Designing a minibinder against glutaredoxin

The target is glutaredoxin, a small redox protein that carries out thiol-disulfide exchange.

Target sequence: MSLELYKLPGCPYCAKVETKLDELGLDYVEHEVPSSHSDRDAVESVSGQTGVPVLVDPDHDIDGMPESDDIVAHLEQHYAE

Starting binder, 70 residues: MSAEEIIKLIKEYGEELVELLKEEDPEFAEIIKLALNGNVEDMIKKLKKLGYGEDYAFEIEEAVKEIKNQ

The two are predicted to dock like this:
Amino acid sequence: MSLELYKLPGCPYCAKVETKLDELGLDYVEHEVPSSHSDRDAVESVSGQTGVPVLVDPDHDIDGMPESDDIVAHLEQHYAE
Amino acid sequence: MSAEEIIKLIKEYGEELVELLKEEDPEFAEIIKLALNGNVEDMIKKLKKLGYGEDYAFEIEEAVKEIKNQ
């Protein structure tokens, strides 16, 4: 099952998560969200809110985890060494 | 208030938005003030308390940069 990341281009919080994914050598599917939050049906559907970044990690029962620091901690907990 | 509406208001009213919001939404008035002062960490903490995602902080920062360029 693939990791997925919902992101907004240029967002430093999304970049923080991407940097961690790259450091850990993890593959993931990128989902770029529109600038308009009212057009973000996809990320709202998985997480219950329209903000990004949001991680999907089916192997660890993450359906849509918001908050870059929580995402980084999750990745470190489950994918680091 | 939606992220689109707050971003639009920042662009329309600039720094005056702080005074306009003080009575109706003092939490957002403080958030805009923090953004204008460059105090991003405190702005993020306040947005998080209100349940807003991190990209709202980024979008507010970008809008503030635009009004400072005018």

The site on the target is made mostly of loops, comprising Leu8 to Cys11, Ser35 to Ser38, Arg40, Gln49 to Pro53, and Glu67. Helices contribute Pro12, Tyr13 and Ser68.

All structures and binding outcomes here are computed, not measured in a laboratory. Each step makes a few replacements in the best design so far and is compared with it. At first that is the starting binder, which has no reliably predicted position on the target.

Q: With D55M+E59S, is binding to the target predicted to tighten or loosen?

A: To loosen. Two acidic side chains on the binder's fifth helix become neutral. Neither version can be placed reliably on the target, so there are no contacts to explain the result. The starting design stays.

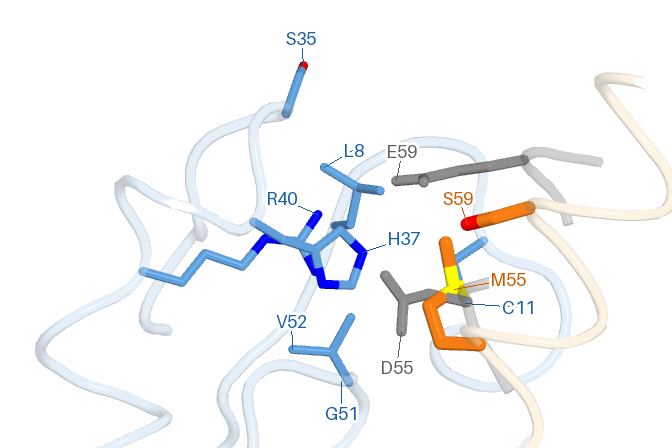
D55M+E59S near target Leu8, His37, Arg40 and Val52, with old side chains gray, new ones orange and target residues blue. Each close-up shows one of several predicted models, with close polar atoms joined by dashes; the description keeps to bonds found in a majority of the models.

Q: Does E4D+E59Q help or hurt predicted binding?

A: It helps, and both replacements are carried forward. The binder now takes up a definite position. In its first helix, Asp4 rests against target Ser36 and hydrogen-bonds to Ser36, Ser38 and the backbone of His37. In its fifth, Gln59 lies against target Leu8 and hydrogen-bonds to His37 and the backbone of Ser35. A short carboxylate plausibly suits the serine-rich loop, and a neutral amide may sit beside leucine more easily than a charge does. Their separate contributions are unknown.

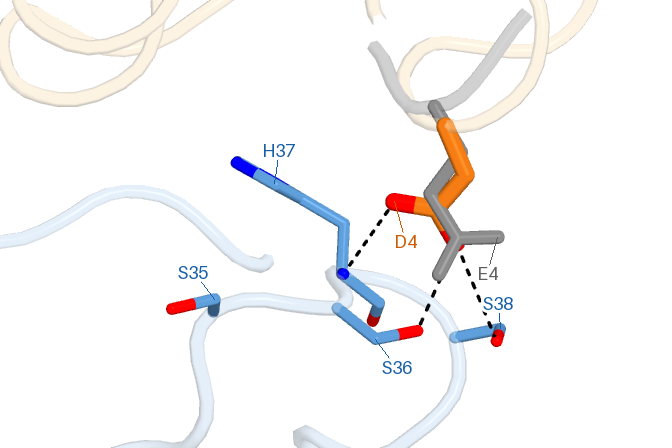
E4D beside target Ser35, Ser36, His37 and Ser38.

Q: Before ordering E54K+D55W, should one expect better or worse binding than from the best design so far?

A: Far worse; predicted binding drops steeply. Binder Glu54 lies against target Tyr13, Glu67 and Ser68, hydrogen-bonding to the serine's side chain and backbone. Binder Asp55 forms a salt bridge with target Arg40 and hydrogen-bonds to His37 and the Val52 backbone. The variant has no dependable placement, probably because lysine and tryptophan cannot stand in for carboxylates as hydrogen-bond acceptors.

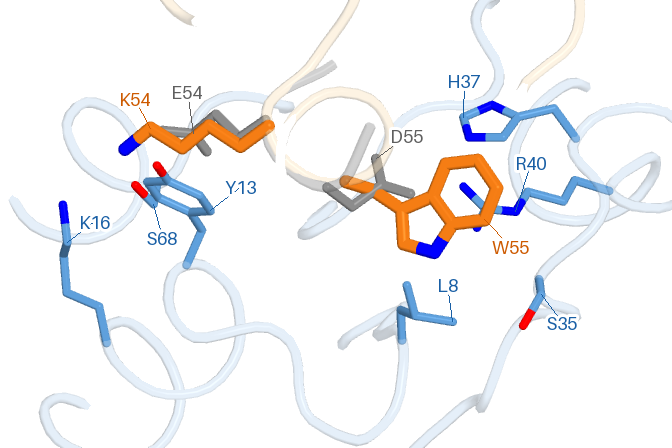
E54K+D55W overlaid on the earlier design's pose, near target Tyr13, His37, Arg40 and Ser68.

Q: Which better describes A3Q+G53Y, a stronger predicted binder or a weaker one?

A: A weaker one. Binder Ala3 sits against target His37, and Gly53, in a binder loop, just grazes target Gly51. With both enlarged, the binding position becomes uncertain. The loop may need glycine's flexibility, or polar glutamine may suit position 3 poorly.

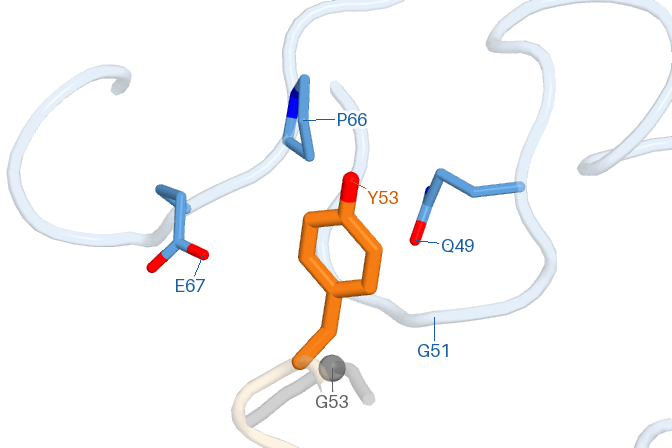
G53Y near target Gln49, Gly51, Pro66 and Glu67.

Q: Compared with the best design so far, does I44M+F58M improve binding?

A: No, predicted binding declines. Ile44, in the binder's fourth helix, leans on target Tyr13, while binder Phe58 covers target Leu8, Gly10, Cys11 and Pro12. The variant finds no clear docking arrangement. Methionine is also hydrophobic but more flexible, which suggests that shape matters in at least one of these places.

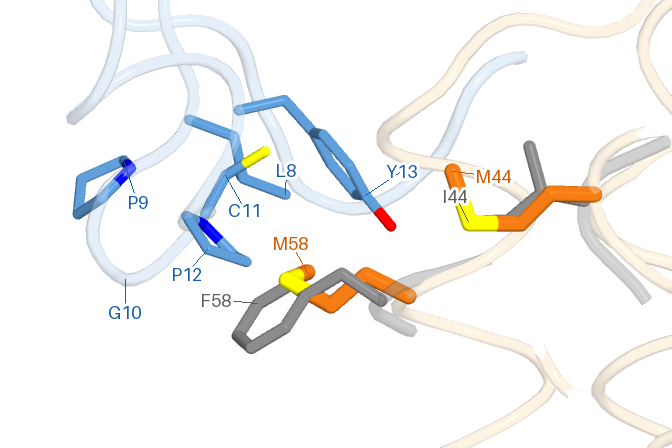
I44M+F58M beside the target stretch from Leu8 to Tyr13.

Q: In brief, what does Y56Q+F58Y do to binding?

A: It reduces predicted binding. Binder Tyr56 only brushes target His37, whereas binder Phe58 spans the patch around target Cys11. After the change, no placement is trustworthy. Burying tyrosine's extra hydroxyl against that largely nonpolar patch could be costly, though Y56Q may contribute.

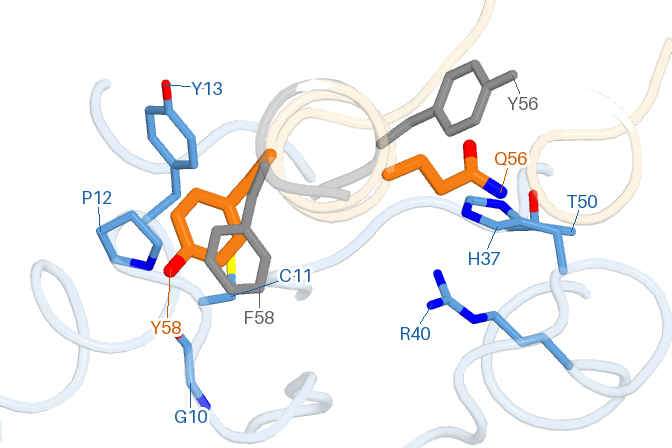
Y56Q+F58Y overlaid on the earlier design's pose, near target Cys11, Pro12, Tyr13 and His37.

Q: With I44M+D55W, is binding tightened or loosened?

A: Greatly loosened, according to the prediction. Binder Ile44 normally meets target Tyr13, and binder Asp55 pairs with target Arg40, but the variant cannot be positioned with any certainty. Both variants containing D55W fare very badly, hinting that a bulky, uncharged ring is a poor substitute for that small acid.

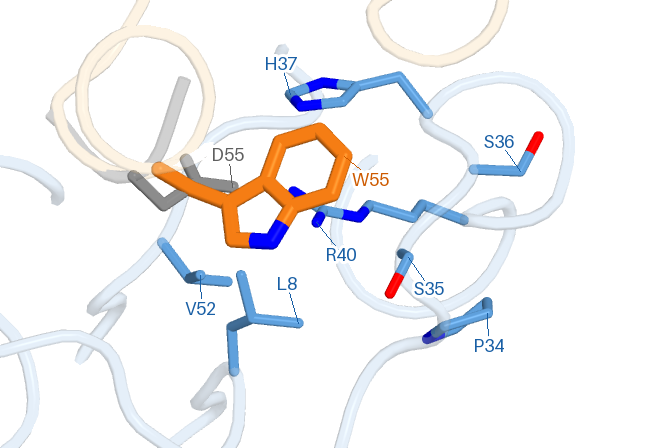
D55W overlaid on the earlier design's pose, near target Leu8, His37, Arg40 and Val52.

Q: Does A3L+F58D help or hurt?

A: It hurts predicted binding severely. Leucine enlarges the binder side chain next to target His37, and aspartate replaces the ring lying across target Leu8 and Gly10 to Pro12. No clear binding position remains. Trading a broad nonpolar contact for a charge that prefers water is the likelier cause.

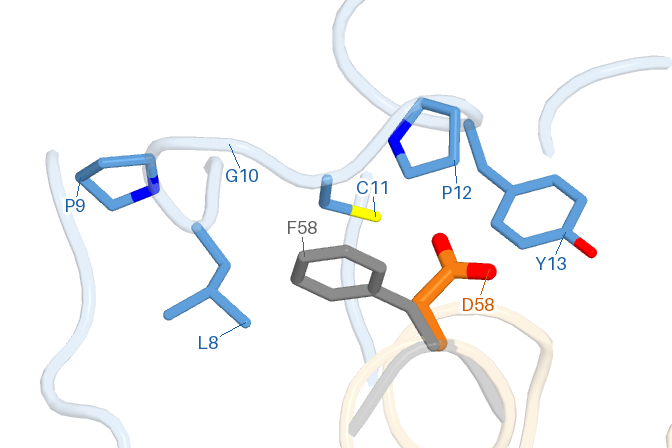
F58D overlaid on the earlier design's pose, beside target Leu8 to Tyr13.

Q: If one orders E54H+Y56Q, is it expected to bind better or worse?

A: Much worse. The replacements remove the binder carboxylate that hydrogen-bonds to target Ser68 and the ring that skims target His37, leaving the placement unresolved. Binder Glu54 has the more substantial contacts, so its loss is the stronger suspect.

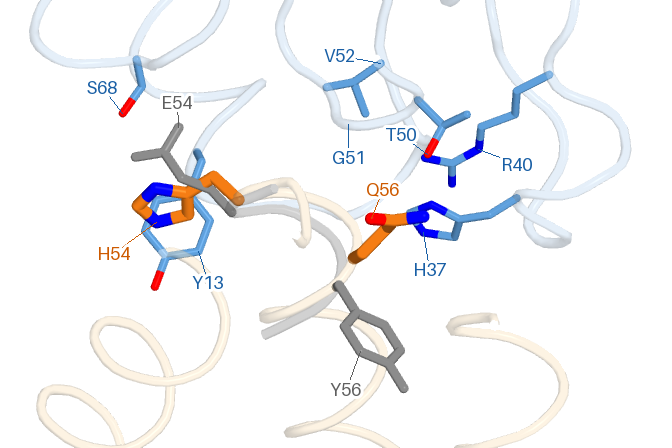
E54H+Y56Q overlaid on the earlier design's pose, near target Tyr13, His37 and Ser68.

Q: Is E54R+F58L a stronger or a weaker binder than the best design so far?

A: A far weaker one, as modelled. Binder Glu54 sits close to the like charge of target Glu67, so a positive residue might seem attractive, yet the variant has no settled position. Arginine may be unable to reproduce the bonds to target Ser68, and leucine offers less surface than phenylalanine to the patch around target Pro12.

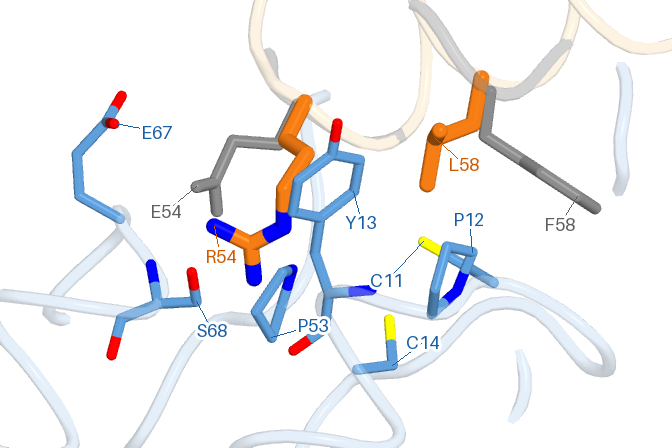
E54R+F58L overlaid on the earlier design's pose, near target Pro12, Tyr13, Glu67 and Ser68.

Q: Does the D4N+I44V+K48I+E54K version have improved binding?

A: No, computed binding declines. All four original binder residues touch the target: Asp4 at the serine-rich loop, Ile44 at Tyr13, Lys48 through a salt bridge to Glu67, and Glu54 at Ser68. The variant cannot be docked reliably, and with so many contacts altered together, no single replacement can be blamed.

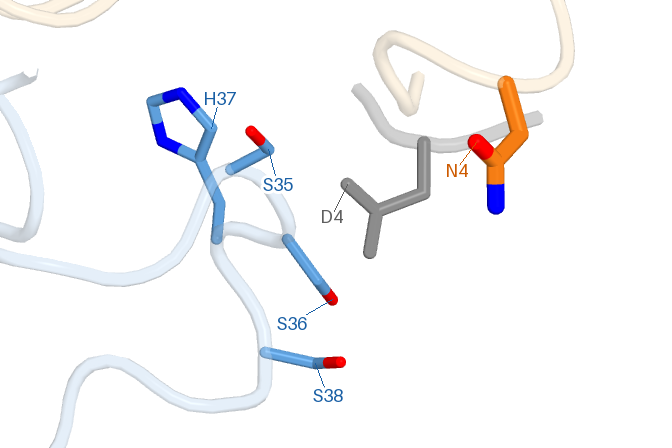
D4N overlaid on the earlier design's pose, beside target Ser35 to Ser38.

Q: What is the binding consequence of I44T+D55F+Y56F?

A: Sharply reduced binding is predicted. Threonine offers less nonpolar surface to target Tyr13, Phe55 on the binder cannot form a salt bridge with target Arg40, and binder position 56 loses its hydroxyl. The placement becomes indefinite. The result fits a need for aspartate at position 55 without isolating it.

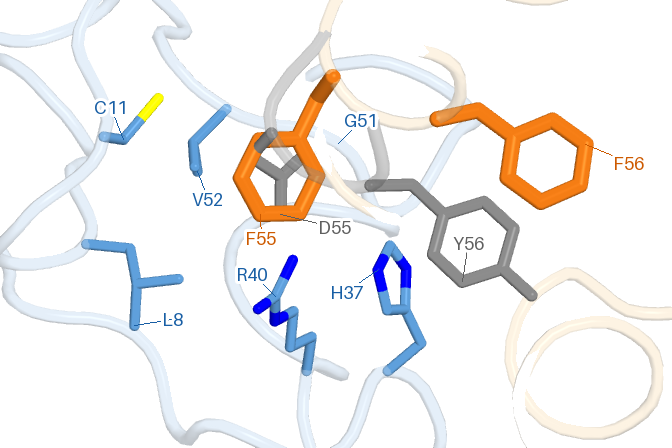
D55F+Y56F near target Leu8, His37, Arg40 and Val52.

Q: With F28L+Y56A, does modelled binding tighten or loosen?

A: It tightens, and this becomes the best design so far. Position 28, in the binder's third helix, makes no lasting target contact before or after, and binder Ala56 grazes target His37 as the tyrosine does. Elsewhere, binder Asp4 now rests against target His37, while binder Asp55 loses its backbone-to-backbone hydrogen bond with target Val52. These shifts do not clearly explain the gain, but the ring at position 56 appears dispensable.

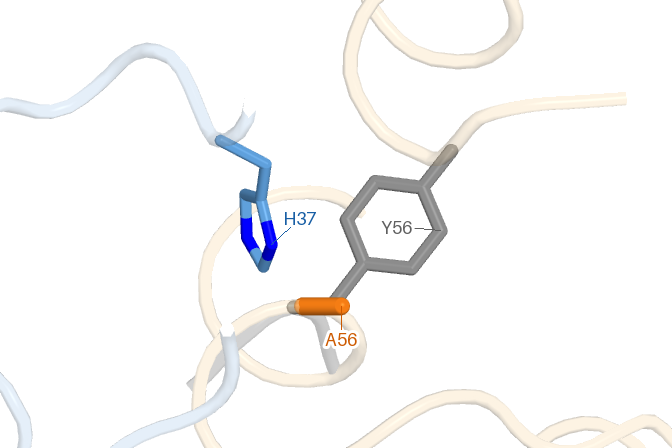
Y56A beside target His37.

Q: Does E12I+L20I+I67Y help or hurt?

A: It helps predicted binding, and all three are kept. They lie in the binder's first, second and fifth helices, with no steady hold on the target in either form. Binder Asp55 regains its backbone-to-backbone bond with target Val52 and loses its hydrogen bond to His37. The benefit may be indirect, as the contacts do not account for it.

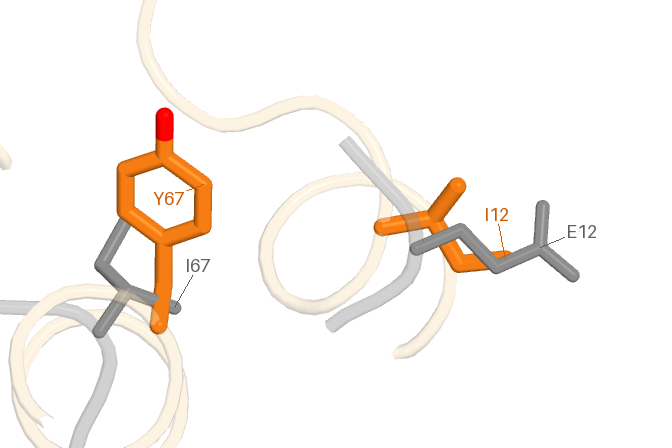
E12I+I67Y, with no target residue near enough to draw.

Q: As a candidate to order, does A3I+F58W bind better or worse than the best design so far?

A: Better; predicted binding improves, and the pair is carried forward. Binder Ile3 keeps alanine's contact with target His37. Binder Trp58 still covers target Leu8, Gly10, Cys11 and Pro12, and now reaches Tyr13 too. Binder Asp4 adds a hydrogen bond to target Ser38, and binder Lys48 settles against target Glu67. The larger ring plausibly covers the patch more fully, although Ile3 may share the credit.

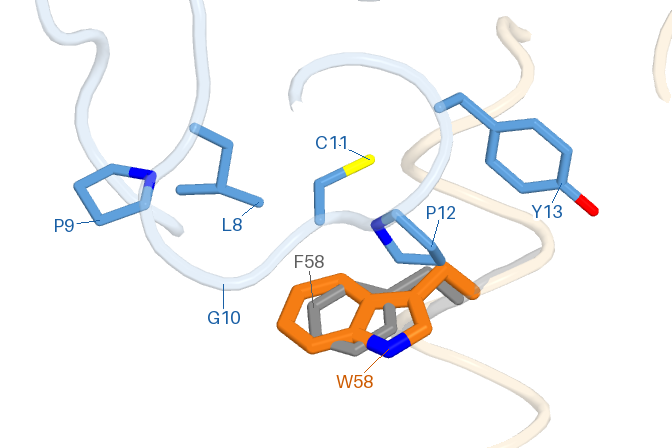
F58W beside target Leu8, Pro9, Gly10, Cys11, Pro12 and Tyr13.

Q: Which describes the binder with Y13L+E23D+A35G+K68R, stronger or weaker?

A: Stronger, as predicted, and the four replacements are retained. None of these helical binder positions engages the target consistently, before or after. New contacts appear in a binder loop instead: its Gly51 makes a backbone-to-backbone hydrogen bond with target Thr50, and its Tyr52 leans on target His37. A subtle adjustment of the fold may be responsible.

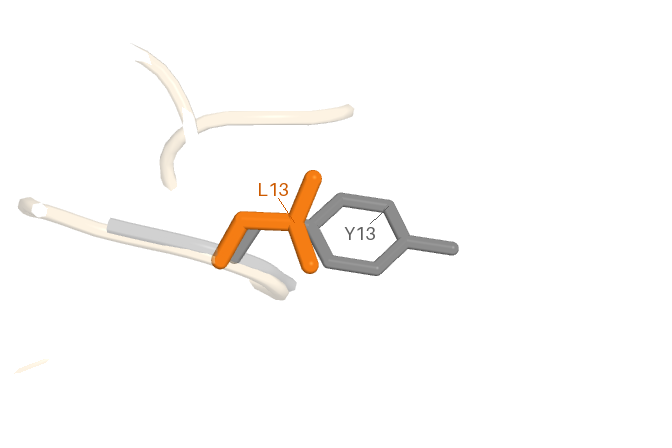
Y13L in the binder, with no target residue near enough to draw.

Q: Set against the best design so far, does E27K+Q59T improve binding?

A: No, predicted binding declines steeply, and the pair is dropped. Binder position 27 has no lasting target contact either way. Binder Gln59 touches target Leu8 and hydrogen-bonds to Ser35 and His37, but Thr59 keeps none of this, probably because it is too short. Binder Ile44 also loses target Tyr13, and binder Lys48 loses its packing and salt bridge with target Glu67, suggesting a disturbance across the interface.

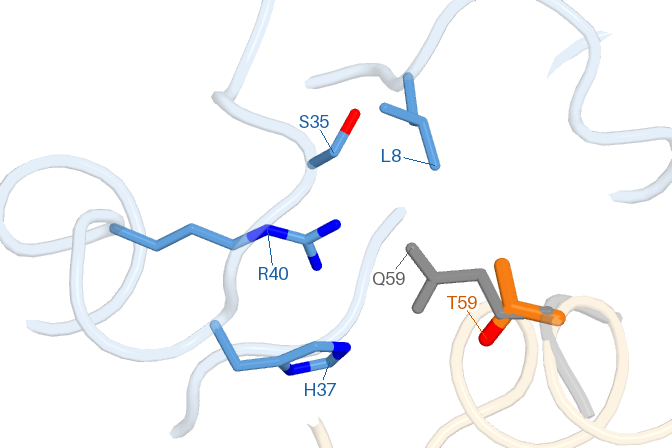
Q59T near target Leu8, Ser35, His37 and Arg40.

The best design overall comes from the Y13L+E23D+A35G+K68R step and also carries E4D+E59Q, F28L+Y56A, E12I+L20I+I67Y and A3I+F58W. It is predicted to bind far better than the start, with a confidently modelled interface.

Final binder: MSIDEIIKLIKILGEELVEILKDEDPELAEIIKLGLNGNVEDMIKKLKKLGYGEDAAWQIEEAVKEYRNQ

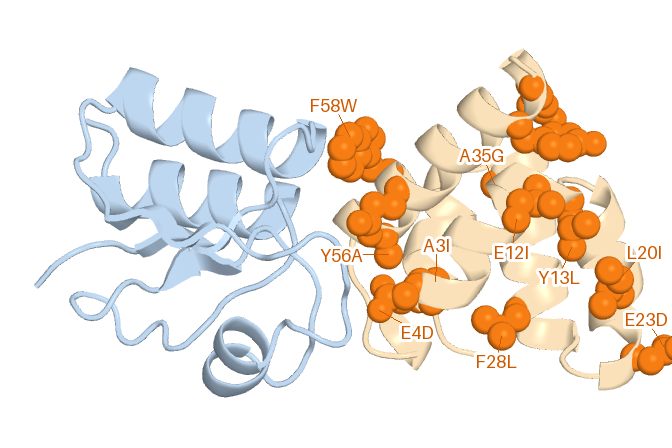
The final complex, with the target pale blue, the binder pale orange and side chains that differ from the start as orange spheres.

Against this target, the predictions favor an interface carried by the binder's fifth helix. They favor glutamate at position 54 to hydrogen-bond with target Ser68, and aspartate at 55 to pair with target Arg40 and bond to the Val52 backbone. Position 58 does best with a broad aromatic ring, tryptophan in the final design, over the target patch from Leu8 to Tyr13. At 59 they favor glutamine, neutral and long enough to reach target Ser35 and His37.

Around that core, the favored binder has isoleucine at 3 against target His37, aspartate at 4 for target Ser36 and Ser38, isoleucine at 44 against target Tyr13, and lysine at 48 opposite target Glu67. Its loop residues Gly51 and Tyr52 meet target Thr50 and His37, and alanine suffices at binder position 56.

Because the replacements come in groups, each single-position preference is an inference. With that caution, the predictions disfavor lysine, arginine or histidine at binder position 54, large hydrophobic residues at 55, smaller or more polar substitutes for phenylalanine at 58, and short side chains at 59.